# Side-chain edits in a nanobody directed at a rosid PWI domain-containing protein

The target, a PWI domain-containing protein from rosids (possibly a single domain of it), has the sequence: MESDDSLKTWVSDKLMSLLGYSQPTVVQYMIRLSKQVISPAHLVGKLVEFGISSMDTHAFAEEIYSRVPRRSSGINQYQKQEREAAMLERK

The starting binder, a nanobody (VHH), has the sequence: DVQLVESGGGLVQPGGSLRLSCAASGFTSSILTQGWFRQAPGKEREFIGAIIIKFGGLYYAVSEKGRFTISRDNSKNTLYLQMNSLRPEDTAVYYCAAKNSLVRFSIRLEEVAYWGQGTLVTVSS

Predicted starting complex, target first:
């Protein structure tokens, strides 16, 4: 089980690499945003809007999405969307 | 499109104080970081400090020595620079600047998306 402080530290280290700085308010916002998006791809779109566009952006989005605690419906929604996309491609 | 308009410049005696304002209008949701620059006669434009609009985080160039304070009233889309203990070497044109990225807290000249017209501050007895 990852503590809240451990998650904040990890996010802070990643933001230092992506932005060149880190602050508690930005760390907390990134965690909150990651809980609210419906998929890692959705988070990438938000990061691009902030001017964050690098090879590491997708990896960060995937990893933070998997690390943040969620209500069960959020995880189910993500899995449901992946299944729906796979079904459409097979047709 | 964003427009930035500075105001509050003028003549002030050494040791005095002055507050500059920068009103933003237009498509202001596109700007993510704002800051102040100044350009003294015969010198290059110098970064003073910046604020992250959404989060209020502040960054100051080391040379300012705590005499200047940046703040923003987000309900008015207005950036402020409070200058205290003014000295003759603070005489310059002061520029408001904005960029469309959160990358790097400071603002490099080439990153500026929008400039104001500038406001002159003269510190003289």
């Amino acid at each position: 089980m990852e503590s809240d402080d451990s998650l904040k530290t990890w996010v802070s280290d990643k933001l230092m690499s992506l932005l060149g700085y880190s602050q508690p308010t930005v760390v907390q916002y990134m965690i909150r945003l990651s809980k609210q998006v419906i998929s890692p791809a959705h988070l990438v779109g938000k990061l691009v809007e902030f001017g964050i566009s690098s090879m590491d952006t997708h990896a960060f989005a995937e990893e933070i999405y998997s690390r943040v605690p969620r209500r069960s419906s959020g995880i189910n929604q993500y899995q449901k969307q992946e299944r729906e996309a796979a079904m459409l491609e097979r047709k | 499109d964003v427009q930035l308009v500075e105001s509050g410049g003028g003549l002030v005696q050494p040791g005095g104080s002055l507050r500059l304002s920068c009103a933003a209008s237009g498509f202001t949701s596109s700007i993510l970081t704002q800051g102040w620059f100044r350009q003294a006669p015969g010198k290059e434009r110098e970064f003073i400090g910046a604020i992250i609009i959404k989060f209020g985080g502040l960054y100051y160039a080391v040379s300012e020595k705590g005499r200047f304070t940046i703040s923003r009233d987000n309900s008015k889309n207005t950036l402020y620079l409070q200058m205290n203990s003014l000295r003759p070497e603070d005489t310059a044109v002061y520029y408001c600047a904005a960029k469309n990225s959160l990358v790097r807290f400071s603002i490099r000249l080439e990153e500026v998306a929008y400039w104001g017209q500038g406001t002159l501050v003269t510190v003289s007895s």

Residues are numbered sequentially along each chain, not by an antibody scheme. The site on the target combines the helical residues Leu18, Leu19, Thr25, Val26, Tyr29, Glu49 and Phe50 with the loop residues Tyr21, Gln23, Gly51 and Ile52.

In the starting binder, Leu32 of CDR1 rests on target Phe50. In CDR2, the binder's own Ile52 meets target Tyr21, while Lys54 and Phe55 lie against target Tyr29. CDR3 contributes residues 102 to 105, through both side-chain packing and backbone hydrogen bonds. All structures and effects described here are predictions from a structural model, plausible but untested by experiment.

## K54V

With K54V, predicted binding deteriorates sharply relative to the starting design. Lys54 in CDR2 lies against target Tyr29, whereas the valine mutant cannot be placed reliably on the target. A short, β-branched side chain may lack the reach of lysine's methylene chain, although no dependable structure supports this inference. Lys54 is retained.

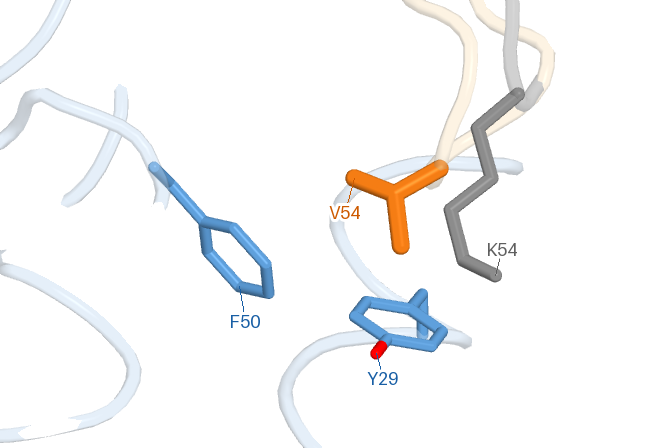
K54V beside target Tyr29 and Phe50, with the old side chain in gray, the new one in orange and target residues in blue. Throughout, dashed lines are the polar contacts of just the one model drawn; some don't hold up in repeat predictions, and the text doesn't count them.

## V103A

For V103A in the binder, the predicted verdict is weaker binding than the starting design. Val103 in CDR3 touches target Ile52, and with alanine the binding geometry becomes uncertain. Trimming the side chain probably removes useful hydrophobic contact, and the edit is dropped.

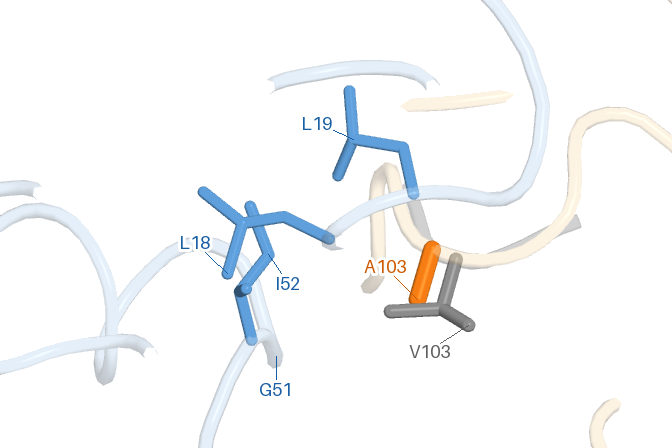
V103A with target Leu18, Leu19, Gly51 and Ile52.

## K54Q

Consider K54Q: relative to the starting design, computed affinity is greatly lowered. The model finds no trustworthy arrangement for this mutant, so the fate of the contact with target Tyr29 is unknown. Glutamine is longer than valine, but its polar amide may be a poor substitute for lysine's hydrocarbon stem beside an aromatic ring. The starting design remains the best so far.

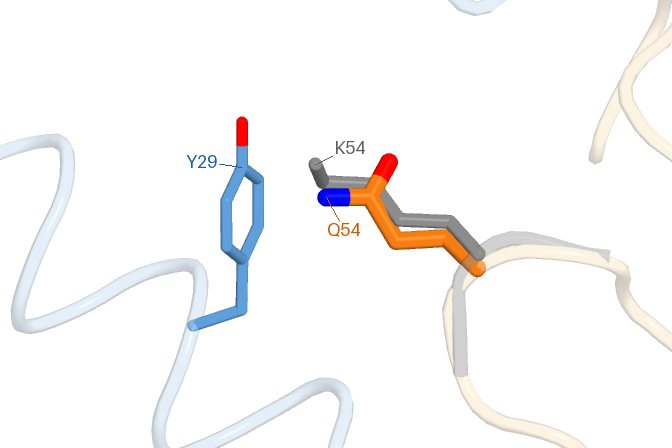
K54Q, laid onto the pose of the earlier design, beside target Tyr29.

## L102I

Once L102I is introduced, the binder is predicted to hold the target far more tightly than the starting design does. Leu102 in CDR3 rests on target Phe50, and its backbone hydrogen-bonds to target Tyr21 and to the main chain of Phe50. Isoleucine preserves all of this and also reaches target Leu19.

Elsewhere, binder Lys54 gains contact with target Phe50 and binder Val103 with target Leu19, while binder Ile52 leaves target Tyr21. Moving the branch point toward the backbone appears to seat the loop better on this hydrophobic patch without adding volume. L102I is carried forward.

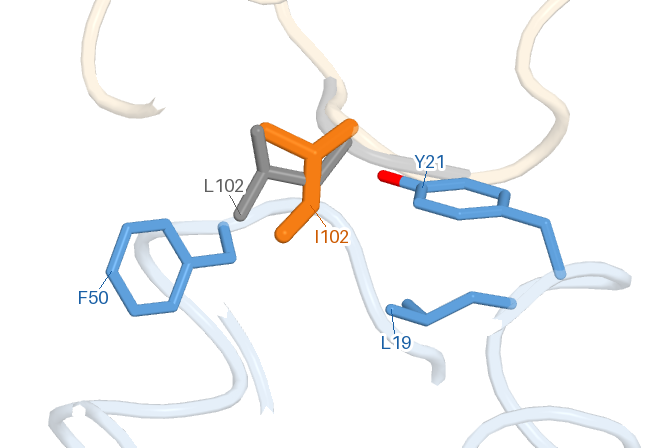
L102I among target Leu19, Tyr21 and Phe50.

## L32Y

The predicted consequence of L32Y is much poorer binding than in the best design so far. Leu32 in CDR1 contacts target Phe50. Tyrosine keeps that contact and extends to target Glu49, and binder Ile52 returns to target Tyr21. These added contacts do not explain the loss, though a larger ring with a hydroxyl group may be costly to accommodate here. Leu32 stays.

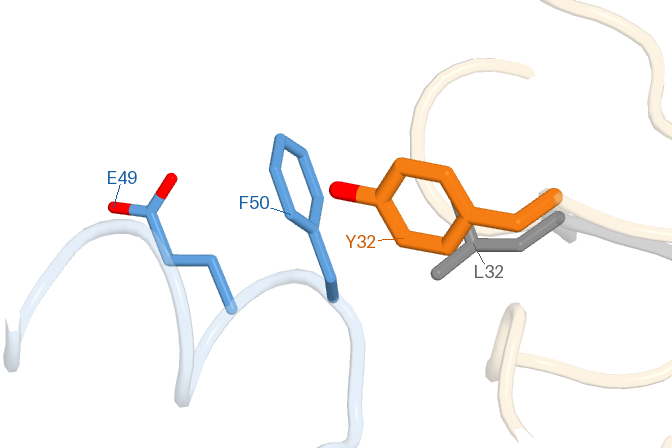
L32Y next to target Glu49 and Phe50.

## R104T

If the binder acquires R104T, the complex is expected to be much less stable than that of the best design so far. Arginine and threonine at this CDR3 position make the same main-chain hydrogen bond with target Leu19, so the contacts leave the result unexplained. Arginine's length, charge or backbone preferences may matter, and it is kept.

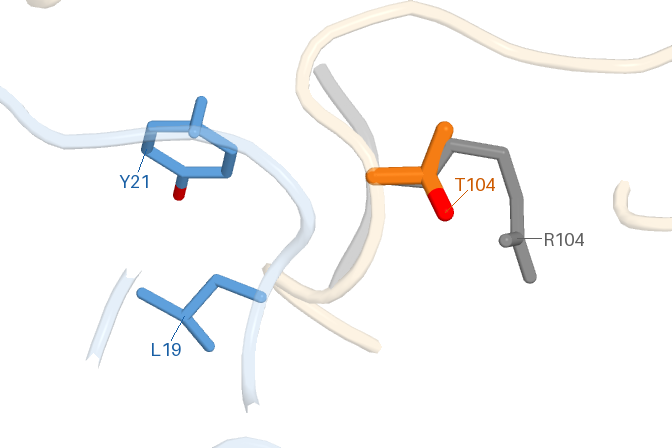
R104T near target Leu19 and Tyr21.

## G57I

With G57I, modelled binding improves over the best design so far. Gly57 in CDR2 only grazes target Gln23, whereas isoleucine settles against it, and binder Ile52 regains its contact with target Tyr21. The new side chain probably fills space that glycine leaves empty, since even a polar residue such as glutamine offers methylene groups for packing. G57I is carried forward alongside L102I.

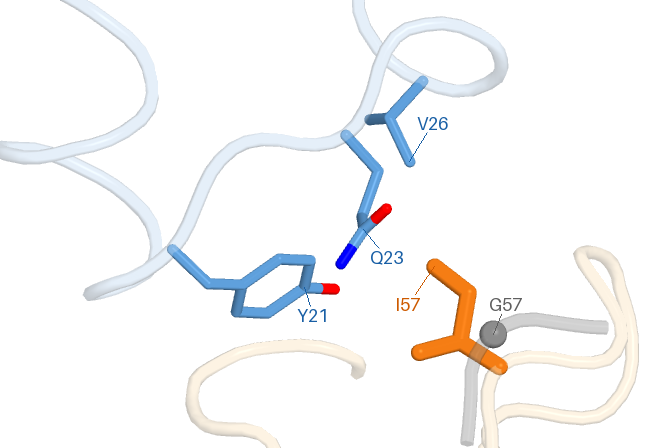
G57I with target Tyr21, Gln23 and Val26.

## I57A

The computed verdict on I57A is that binding worsens against the best design so far. Shortening binder Ile57 to alanine reduces its packing against target Gln23 to a marginal touch. Together with the glycine result, this suggests that the position needs a side chain long enough to span the gap. Ile57 is retained.

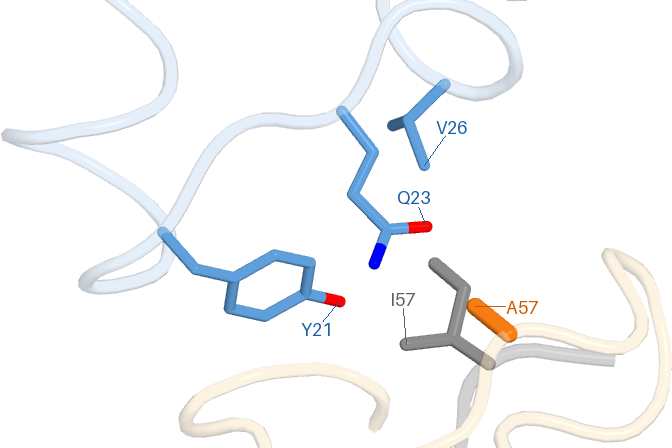
I57A beside target Tyr21, Gln23 and Val26.

## R104Y

Consider R104Y: relative to the best design so far, predicted affinity is lowered. Tyrosine maintains the main-chain hydrogen bond with target Leu19 and adds packing against target Gly20 and Tyr21. However, the neighbouring binder residue Phe105 loses its hold on target Tyr21 and Gln23. The new ring may therefore compete with an existing one for the same surface. Arg104 stays.

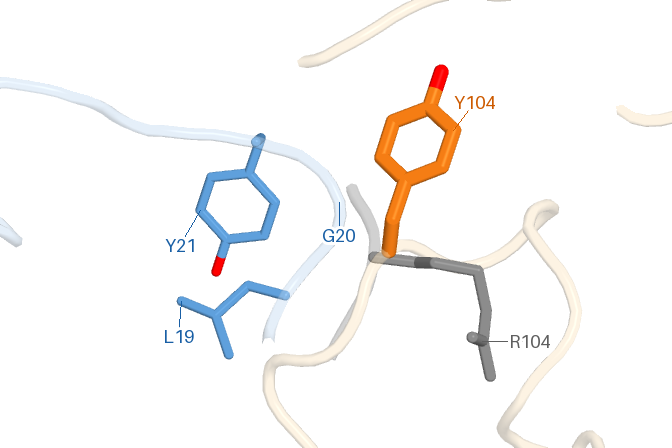
R104Y alongside target Leu19, Gly20 and Tyr21.

## V103F

Once it carries V103F, the binder is predicted to bind more loosely than the best design so far. Val103 touches target Leu19 and Ile52, while phenylalanine keeps Leu19 but exchanges Ile52 for target Leu18. Because alanine is also unfavorable, this CDR3 position seems to suit a hydrophobic side chain of intermediate size. Valine is kept.

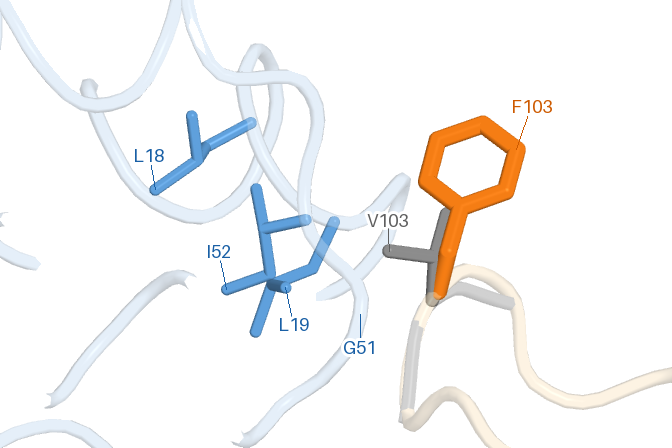
V103F among target Leu18, Leu19, Gly51 and Ile52.

## K54L

K54L has little predicted consequence: binding holds at about the level of the best design so far. Leucine, like lysine in this background, lies against target Tyr29 and Phe50. Binder Ser101 loses its hydrogen bond to the backbone of target Gly51, and binder Phe105 loses contact with target Gln23.

Tolerance of leucine suggests that aliphatic reach matters more than charge at position 54, although valine and glutamine are assessed in a different background, the starting design. With no clear gain, the edit is not carried forward.

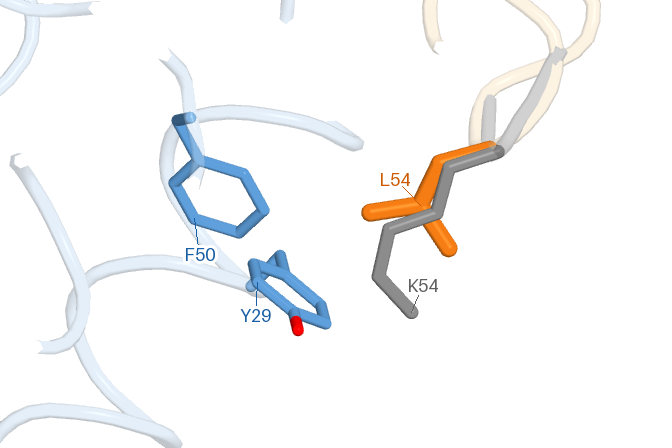
K54L next to target Tyr29 and Phe50.

## S101I

Should the binder acquire S101I, the modelled complex becomes far less stable than that of the best design so far. Ser101 in CDR3 sits against target Gly51 and hydrogen-bonds to its backbone, whereas the isoleucine mutant has no well-defined placement. Isoleucine lacks the hydroxyl group and may also be too bulky for so close an approach to the target's main chain. The edit is set aside.

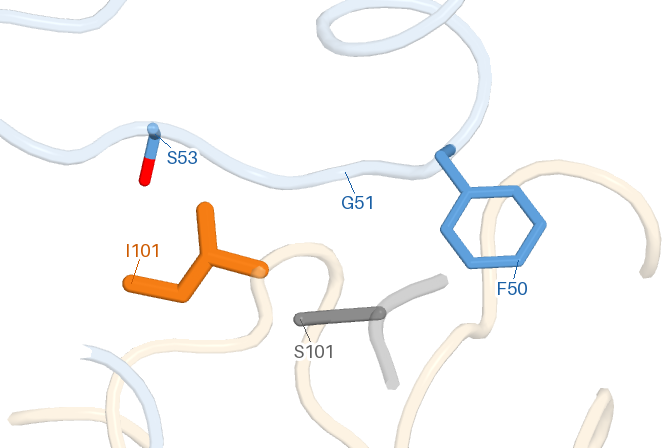
S101I with target Phe50, Gly51 and Ser53.

## S101D

With S101D, computed binding deteriorates against the best design so far. Aspartate remains in contact with target Gly51 but loses serine's hydrogen bond to its backbone. A hydroxyl can donate a hydrogen bond whereas a carboxylate cannot, which may explain why polarity alone does not suffice. Ser101 is retained.

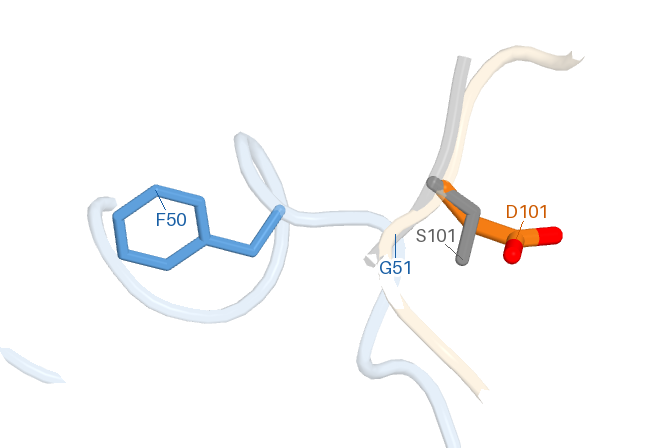
S101D near target Phe50 and Gly51.

## F55H

For F55H, the predicted verdict is much weaker binding than the best design so far. Histidine contacts target Val26 and Tyr29, as Phe55 of CDR2 does. Binder Lys54, however, parts from target Phe50, while binder Ser101 gains a hydrogen bond to that residue's backbone. The smaller, more polar imidazole is probably a poorer match for this hydrophobic helix face. Phe55 stays.

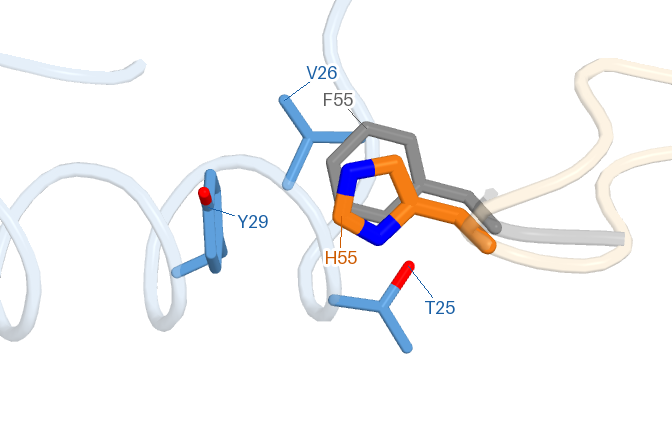
F55H beside target Thr25, Val26 and Tyr29.

## F55I

Consider F55I: relative to the best design so far, expected affinity falls steeply. Isoleucine still touches target Val26 and Tyr29 and adds Thr25, but the neighbouring CDR2 contacts change. Binder Lys54 loses target Tyr29 and Phe50, and binder Ile57 moves from target Gln23 to Thr25 and Val26. Replacing the flat ring with a branched chain appears to shift the loop into a less favorable position. The edit is not kept.

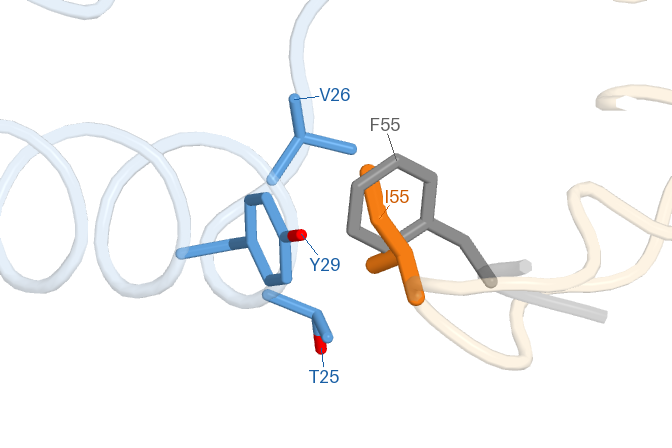
F55I with target Thr25, Val26 and Tyr29.

## F55L

Once F55L is made, the binder is predicted to bind much more loosely than the best design so far. Leucine preserves the contacts with target Val26 and Tyr29, yet binder Lys54 again loses target Phe50, and the hydrogen bond from binder Ser101 switches from the backbone of target Gly51 to that of Phe50. Taken with histidine and isoleucine, this implies that neither aromaticity nor hydrophobicity is sufficient alone. Phenylalanine, which offers both in a larger side chain, is retained.

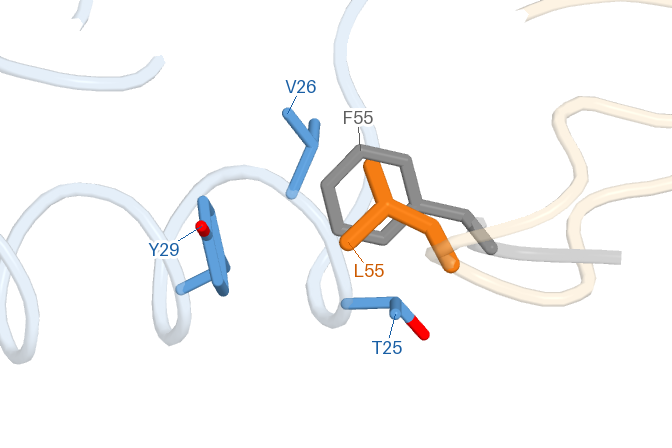
F55L alongside target Thr25, Val26 and Tyr29.

## The design carrying G57I and L102I

The best design overall combines G57I and L102I. It is predicted to bind far better than the starting design, and its interface is modelled with confidence.

Its sequence is: DVQLVESGGGLVQPGGSLRLSCAASGFTSSILTQGWFRQAPGKEREFIGAIIIKFGILYYAVSEKGRFTISRDNSKNTLYLQMNSLRPEDTAVYYCAAKNSIVRFSIRLEEVAYWGQGTLVTVSS

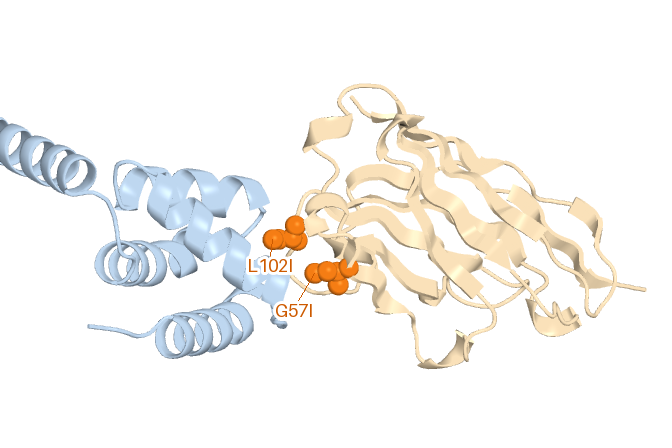
The whole final complex, with the target in pale blue, the binder in pale orange and the side chains introduced by G57I and L102I as orange spheres.

## What this target wants from a binder

The predictions favor closely fitted hydrophobic side chains supported by hydrogen bonds to the target's backbone. In CDR3, they favor isoleucine at 102 against target Leu19 and Phe50, valine at 103 against target Leu19 and Ile52, and the small hydroxyl-bearing serine at 101 beside target Gly51. Arginine is preferred at 104, with binder Phe105 resting on target Tyr21 and Gln23.

In CDR2, the predictions favor phenylalanine at 55 against target Val26 and Tyr29, and isoleucine at 57 to reach target Gln23. Lysine or leucine at 54 supplies aliphatic surface for target Tyr29 and Phe50. In CDR1, leucine at 32 suits target Phe50.

The changes predicted to be worth avoiding are shortening 57 or 103, placing a large aromatic ring at 32, 103 or 104, and using valine or glutamine at 54, isoleucine or aspartate at 101, or threonine at 104. Histidine and branched aliphatic residues are likewise disfavored at 55. Added contacts do not by themselves improve predicted binding, so each side chain is best judged together with its effect on its neighbours.